# A nanobody against a Pseudonocardiales monooxygenase

The target is an antibiotic biosynthesis monooxygenase from a Pseudonocardiales bacterium, or possibly one domain of that protein.

Target sequence: MTNDHEVVDQAVVVIAHYRAQEGAEDTVAALLAEYSGLVRAEPGCAAFSAHQAYEDPREFVLCERYRDRTAFDQHCTSPHYLSIARDRIRPLLDRRDVTLYKGTLEP

The binder is a nanobody of 123 residues, numbered sequentially along its chain rather than by an antibody convention.

Starting sequence: QVKLEESGGGSVQAGGSLRLSCAASGHLPSNRSMGWFRQVPGKEREGVARINVRTGSTWYADSVRDRFTISQDNAKNTVYLQMNSLKLEDTAIYYCTLVQFPPNKSIPAEVVWGQGTQVTVSS

The two are predicted to dock like this:
Amino acid sequence: MTNDHEVVDQAVVVIAHYRAQEGAEDTVAALLAEYSGLVRAEPGCAAFSAHQAYEDPREFVLCERYRDRTAFDQHCTSPHYLSIARDRIRPLLDRRDVTLYKGTLEP
Amino acid sequence: QVKLEESGGGSVQAGGSLRLSCAASGHLPSNRSMGWFRQVPGKEREGVARINVRTGSTWYADSVRDRFTISQDNAKNTVYLQMNSLKLEDTAIYYCTLVQFPPNKSIPAEVVWGQGTQVTVSS
């Protein structure tokens, strides 16, 4: 059923909310800073930023954009995703909420 | 080097109970947390429960709150997860985790993972 000669690539936008466990907030912030640089170096990453909340140092939001679904899948299998995000950041969190949105490529 | 020894997994009927154990050995700083993540194959790991062994402070995922209880035996450097009223959706590989919080804040917290133990809940 796939129309192979009319494939419209859609950007993948990711909004993630993290809550660090008590005592882990400084480590999570440092790991996100390191991770951000590696994600932004991916050929398929259009944007990646991580932000710590002003009023609650345990709360973070990640705003990510990937060129298309293939780029997002490559991100999710990258060494830095697996070693930093999955294996080091995620165990330090009390909460992780990730939502994917279809994006529009904008100049 | 920190090592984790896990035990207590297995099979149980829905509504039943299991108790997981995780014993830590090696260089253990006093400020550390221990707990469990679980993973259904092909899905992302999710946190289940955690206890800070110095303070006794606990955390539970909403999906297990009121059914699971985490506790510790400090003399044995062991934590236990009592899993009651088990449901089919609790079927997963359960990984013990330990987080070390070094006293020097310029040294980051470190995570140690266990090998995982299967928990299977059947109807």

The site on the target has two neighboring parts. One runs from the loop at Q21 into the helix carrying A24 and T27. The other includes the helical residues R86, D87, R90, P91 and L92 and continues to D94 in a strand. The nanobody approaches with all three CDR loops and part of its framework.

Each candidate is built from the best design so far, called the template, and compared with it. All structures and all effects on binding are computed predictions, not measurements.

## 1. Position 101

F to Y at position 101 in the binder is predicted to weaken binding to the target greatly. In the template, this CDR3 phenylalanine rests against the target's Q21, G23 and A24. Tyrosine keeps the ring and adds a hydroxyl, which needs either water or a hydrogen-bonding partner. The candidate cannot be placed reliably, so its contacts offer no explanation for the cost of so small a change.

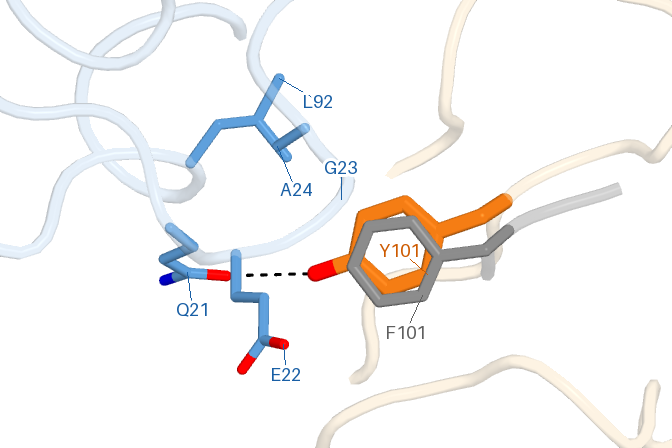
F to Y at position 101 near the target's Q21, G23 and A24, with the old side chain in gray, the new one in orange and target residues in blue. The close-ups each come from a single predicted structure, whose polar contacts are dashed; the text follows the consensus of the predictions, so the two can differ.

## 2. Position 101

For F to K at position 101, predicted binding to the target is lower, though the loss is smaller than with tyrosine. Lysine replaces a flat ring with a flexible, charged chain, which plausibly covers the target's G23 and A24 less well. Its placement is again uncertain, and the starting design remains the template.

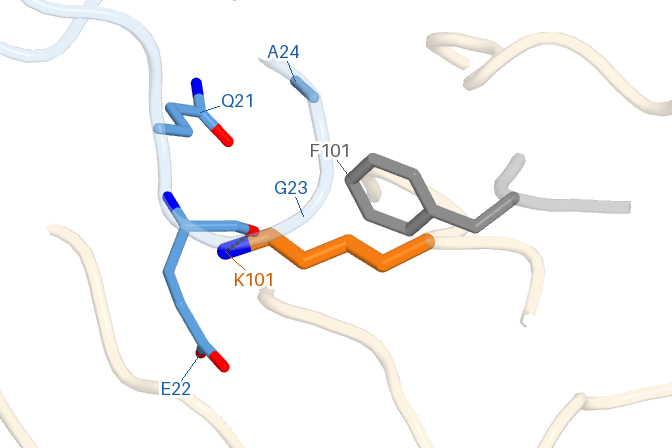
F to K at position 101, beside the target's Q21, G23 and A24.

## 3. Position 111

Given V to A at position 111, predicted binding to the target rises. The CDR3 valine touches the target's P91 and L92, whereas alanine touches only P91. Elsewhere, the binder's framework residue E44 gains contact with the target's Y81. The smaller side chain may let the nanobody settle differently against the helix. This candidate becomes the template.

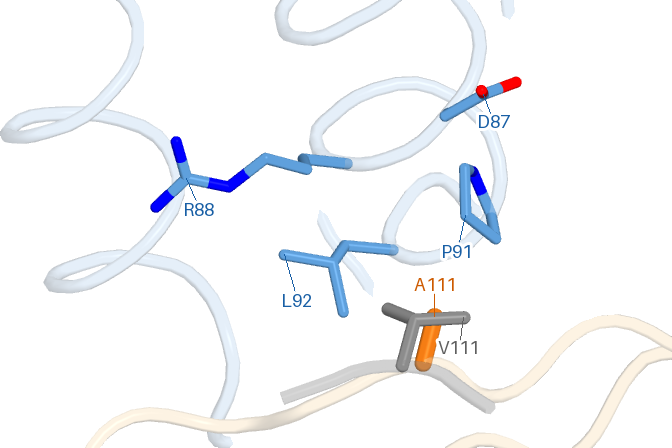
V to A at position 111, near the target's P91 and L92.

## 4. Positions 50 and 111

R to Y at position 50 and A to L at position 111 together weaken predicted binding severely. The template's R50, in CDR2, lies against the target's Q21 and forms a salt bridge with its D94, a pairing that neutral tyrosine cannot make. Leucine meanwhile adds bulk beside the target's P91. No dependable complex emerges, and either substitution could be responsible.

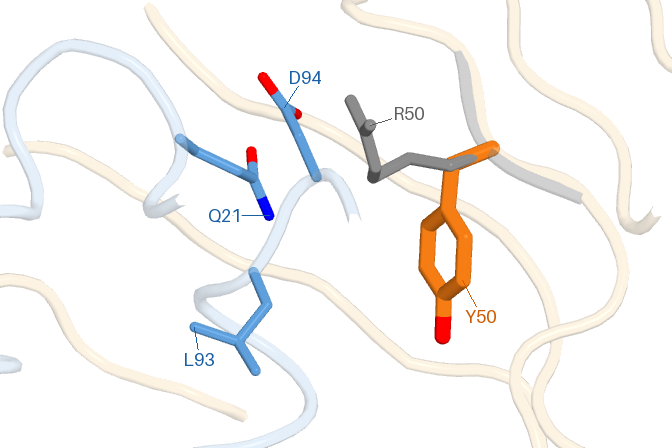
R to Y at position 50, laid onto the template's pose, with the target's Q21, L93 and D94.

## 5. Positions 33 and 108

For S to Y at position 33 with P to K at position 108, computed binding is much lower. The template's S33, in CDR1, hydrogen-bonds to the target's Q21, while its P108, in CDR3, leans on the target's T27. One substitution puts a large ring where a small residue sat, and the other frees a constrained backbone and adds charge. With the binding geometry unresolved, their effects cannot be separated.

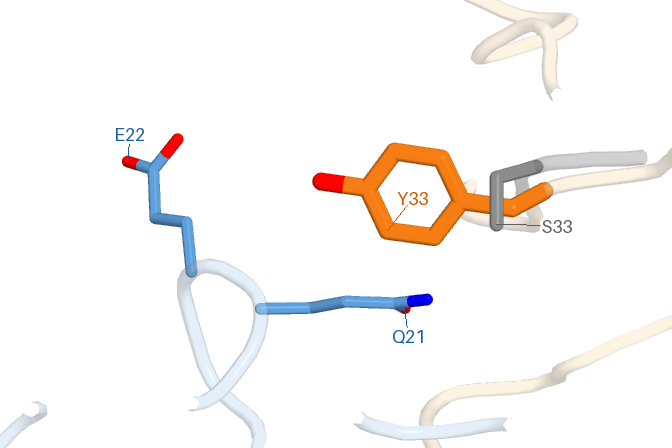
S to Y at position 33, next to the target's Q21 and E22.

## 6. Position 108

Given P to V at position 108, predicted binding drops steeply. Valine could offer the target's T27 a nonpolar surface much as proline does, but it lacks the ring that restricts backbone rotation. The candidate finds no convincing position on the target, which suggests that proline helps shape CDR3.

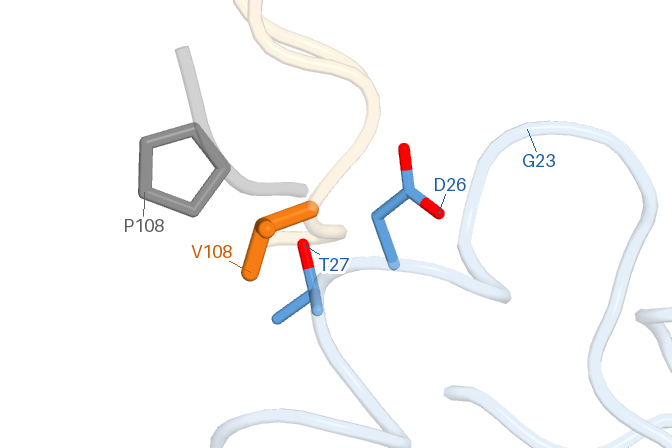
P to V at position 108, laid onto the template's pose, with the target's G23, D26 and T27.

## 7. Position 105

K to Y at position 105 in the binder is expected to weaken binding greatly. In the template, this CDR3 lysine forms a salt bridge with the target's E25. Tyrosine removes the positive charge, and the complex is no longer modelled with confidence. The lost charge pair is a reasonable explanation, although the ring could also disturb the loop.

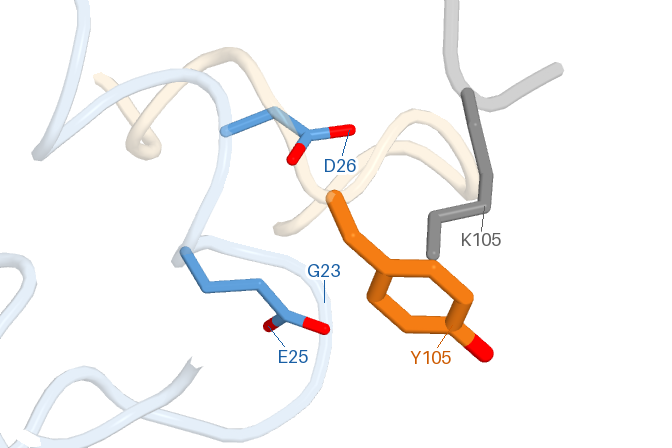
K to Y at position 105, laid onto the template's pose, with the target's G23, E25 and D26.

## 8. Position 109

For A to P at position 109, predicted binding is far lower. The backbone of the template's A109 hydrogen-bonds to the target's T27. Proline has no amide hydrogen to donate, and here it sits directly after the binder's P108, stiffening CDR3 further. Either property might matter in this template, but the placement is too uncertain to tell.

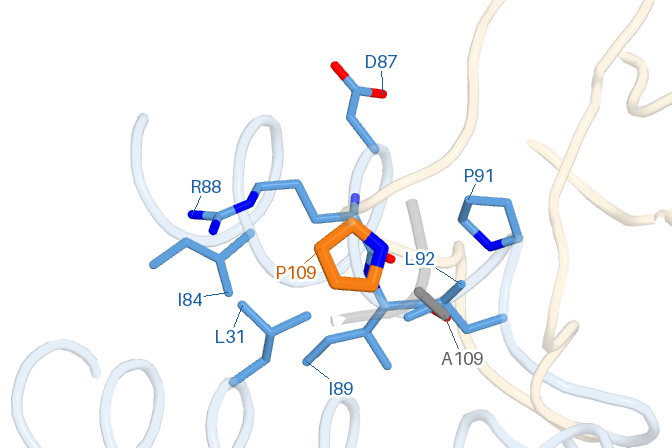
A to P at position 109, laid onto the template's pose, with target residues including L31, P91 and L92.

## 9. Positions 108 and 109

Given P to N at position 108 and A to N at position 109, computed binding drops sharply. Both template residues engage the target's T27, one by packing and one through its backbone. Two asparagines make the segment more polar and probably more mobile. No reliable arrangement is found, and the loss cannot be assigned to either alone.

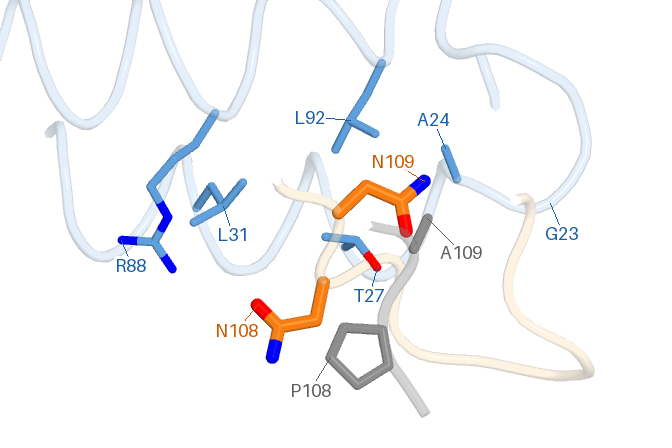
P to N at position 108 and A to N at position 109, laid onto the template's pose, with target residues including A24, T27 and L92.

## 10. Position 99

V to A at position 99 in the binder greatly weakens predicted binding. This CDR3 valine sits against the target's P91 and L92, a nonpolar patch suited to its branched hydrocarbon. Alanine has two fewer carbons and probably leaves the patch poorly covered, though the candidate yields no trustworthy structure to confirm it.

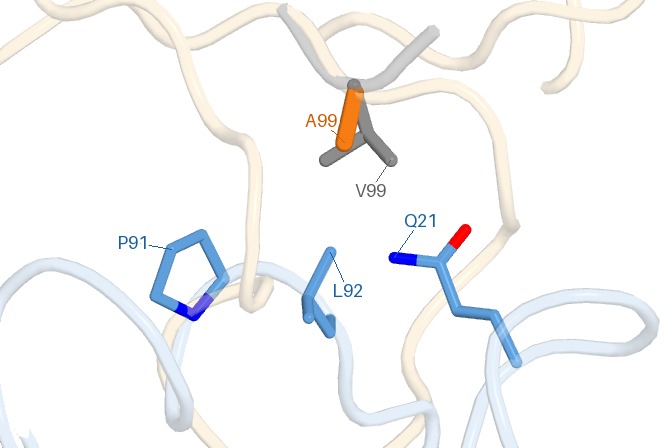
V to A at position 99, laid onto the template's pose, with the target's Q21, P91 and L92.

## 11. Positions 99 and 108

For V to I at position 99 with P to N at position 108, predicted binding is much lower. Isoleucine adds one carbon facing the target's P91 and L92, while asparagine replaces the proline that meets its T27. The docking is uncertain. Because losing that proline alone is costly in candidate 6, this result says little about isoleucine.

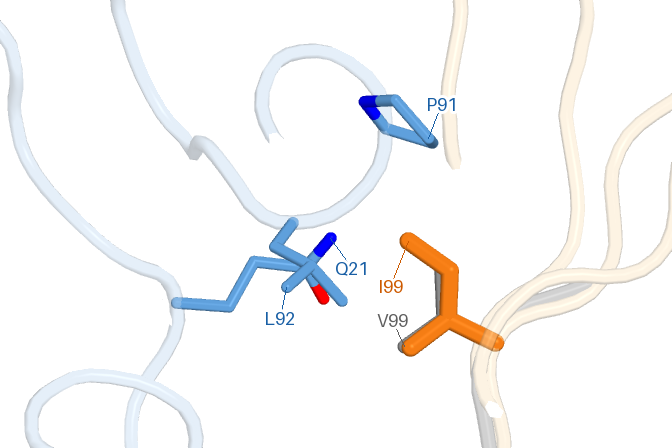
V to I at position 99, laid onto the template's pose, with the target's Q21, P91 and L92.

## 12. Position 33

Given S to V at position 33, predicted binding rises. Serine's hydrogen bond to the target's Q21 disappears, and valine only grazes that residue. The binder's W59 also loses a hydrogen bond to the backbone of the target's D94. These contacts do not explain the gain, but they indicate that both bonds are dispensable. The candidate becomes the template, carrying V33 and A111.

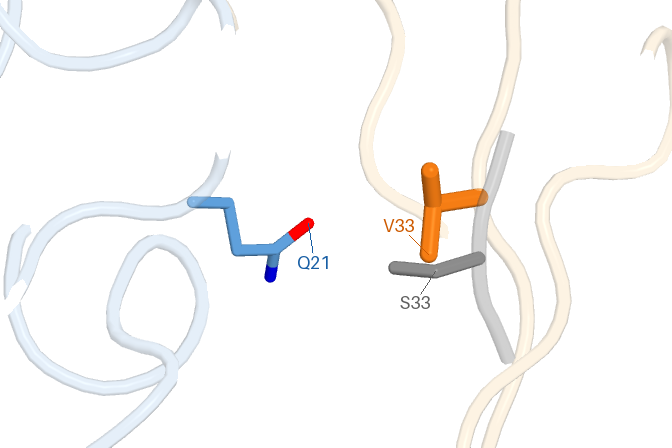
S to V at position 33, beside the target's Q21.

## 13. Position 50

R to Y at position 50 in the binder, this time alone, is predicted to weaken binding severely. The template's arginine hydrogen-bonds to the backbone of the target's L93, lies along its D94 and pairs with that residue's charge. Tyrosine offers one hydroxyl in place of a charged group with several donors. The complex loses definition, consistent with a need for arginine's polar interactions.

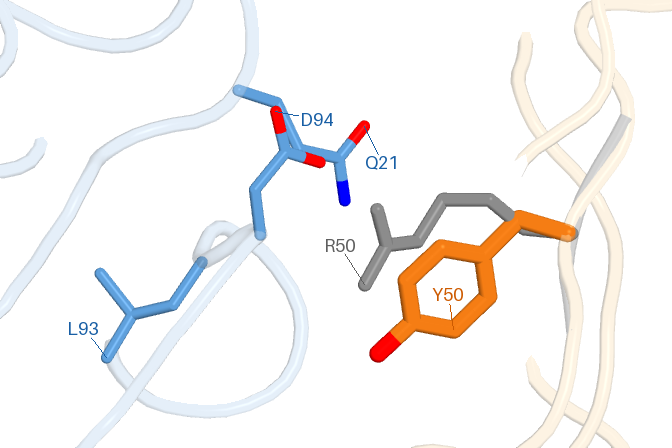
R to Y at position 50, laid onto the template's pose, with the target's Q21, L93 and D94.

## 14. Positions 50 and 59

For R to Y at position 50 with W to F at position 59, computed binding is far lower. The binder's W59, in CDR2, makes only marginal contact with the target's D94, and phenylalanine shrinks that ring system. No firm placement results. The smaller ring does not compensate for losing arginine, and its own effect remains unknown.

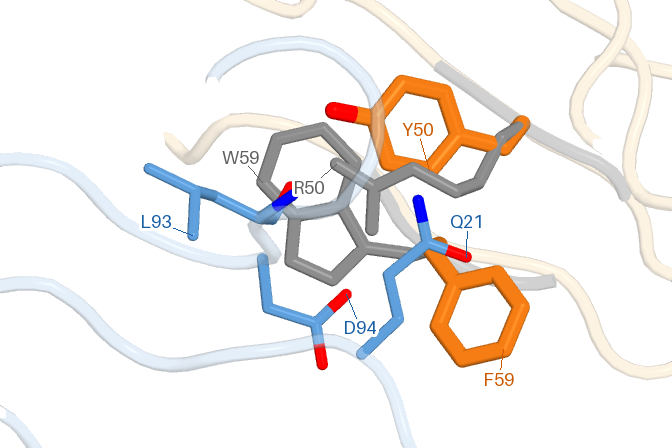
R to Y at position 50 and W to F at position 59, laid onto the template's pose, with the target's Q21, L93 and D94.

## 15. Position 50

Given R to T at position 50, predicted binding drops steeply, again without a reliable structure. Threonine is neutral and probably too short to reach the target's L93 and D94. Since a small replacement and a large one both fare poorly, the likely requirement is arginine's combination of reach, charge and hydrogen-bond donors.

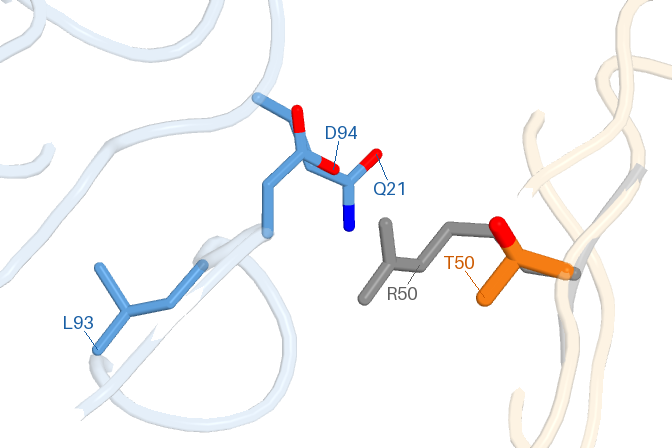
R to T at position 50, laid onto the template's pose, with the target's Q21, L93 and D94.

## 16. Positions 101 and 109

F to Y at position 101 and A to P at position 109 together strengthen predicted binding. Tyrosine keeps phenylalanine's contacts with the target's G23 and A24 and adds a hydrogen bond to its Q21. Proline gives up the backbone bond to the target's T27 but nestles against its A24, T27 and L92. The binder's V33 now rests on the target's Q21, while the binder's P108 moves off T27.

Each substitution alone causes a large predicted loss in an earlier template. They may support each other by reshaping CDR3, or they may depend on the binder's V33, which neither earlier candidate has. Neither can take the credit alone, and both are carried forward.

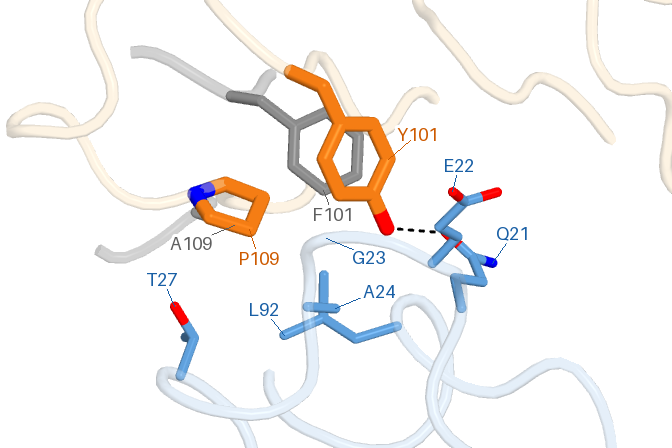
F to Y at position 101 and A to P at position 109, with target residues including Q21, G23, A24, T27 and L92.

## What this target wants from a binder

Candidate 16 is the best design overall, differing from the start by V33, Y101, P109 and A111. Its predicted binding is far better than the starting design's, although confidence in the modelled interface is only moderate.

Final sequence: QVKLEESGGGSVQAGGSLRLSCAASGHLPSNRVMGWFRQVPGKEREGVARINVRTGSTWYADSVRDRFTISQDNAKNTVYLQMNSLKLEDTAIYYCTLVQYPPNKSIPPEAVWGQGTQVTVSS

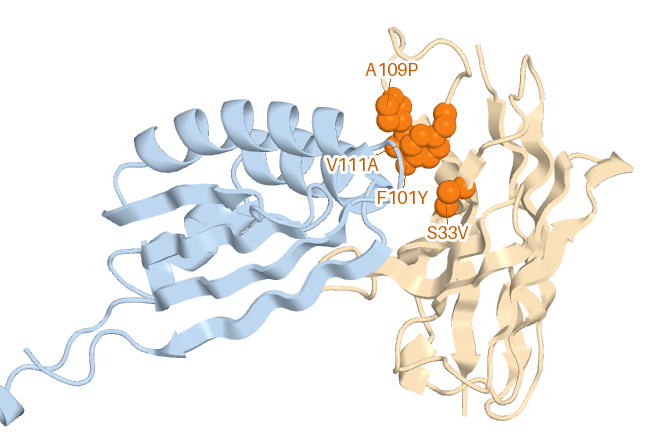
The final complex, with the target in pale blue, the binder in pale orange and the side chains that differ from the start as orange spheres.

The predictions favor compact nonpolar side chains over the target's P91 and L92, with valine at binder position 99 and alanine at 111. They favor arginine at binder position 50, which in the final model hydrogen-bonds to the backbone of the target's L93 and D94. Around the target's Q21, A24 and T27, they favor the binder's V33, Y101 and P109 as a set.

The unchanged framework also carries the modelled interface, though no candidate tests it. The binder's aromatic F37 and W113 flank the target's P91, its E44 engages the target's Y81 and R90, and its R45 pairs with the target's D87 despite lying near the like-charged R86.

The predictions argue against replacing the binder's R50, shrinking V99 or putting lysine at 101. They also favor keeping its K105 and P108, even though neither is among the final contacts. Tyrosine at 101 and proline at 109 are disfavored as isolated changes in the templates tested, so they are best kept in the company in which they score well.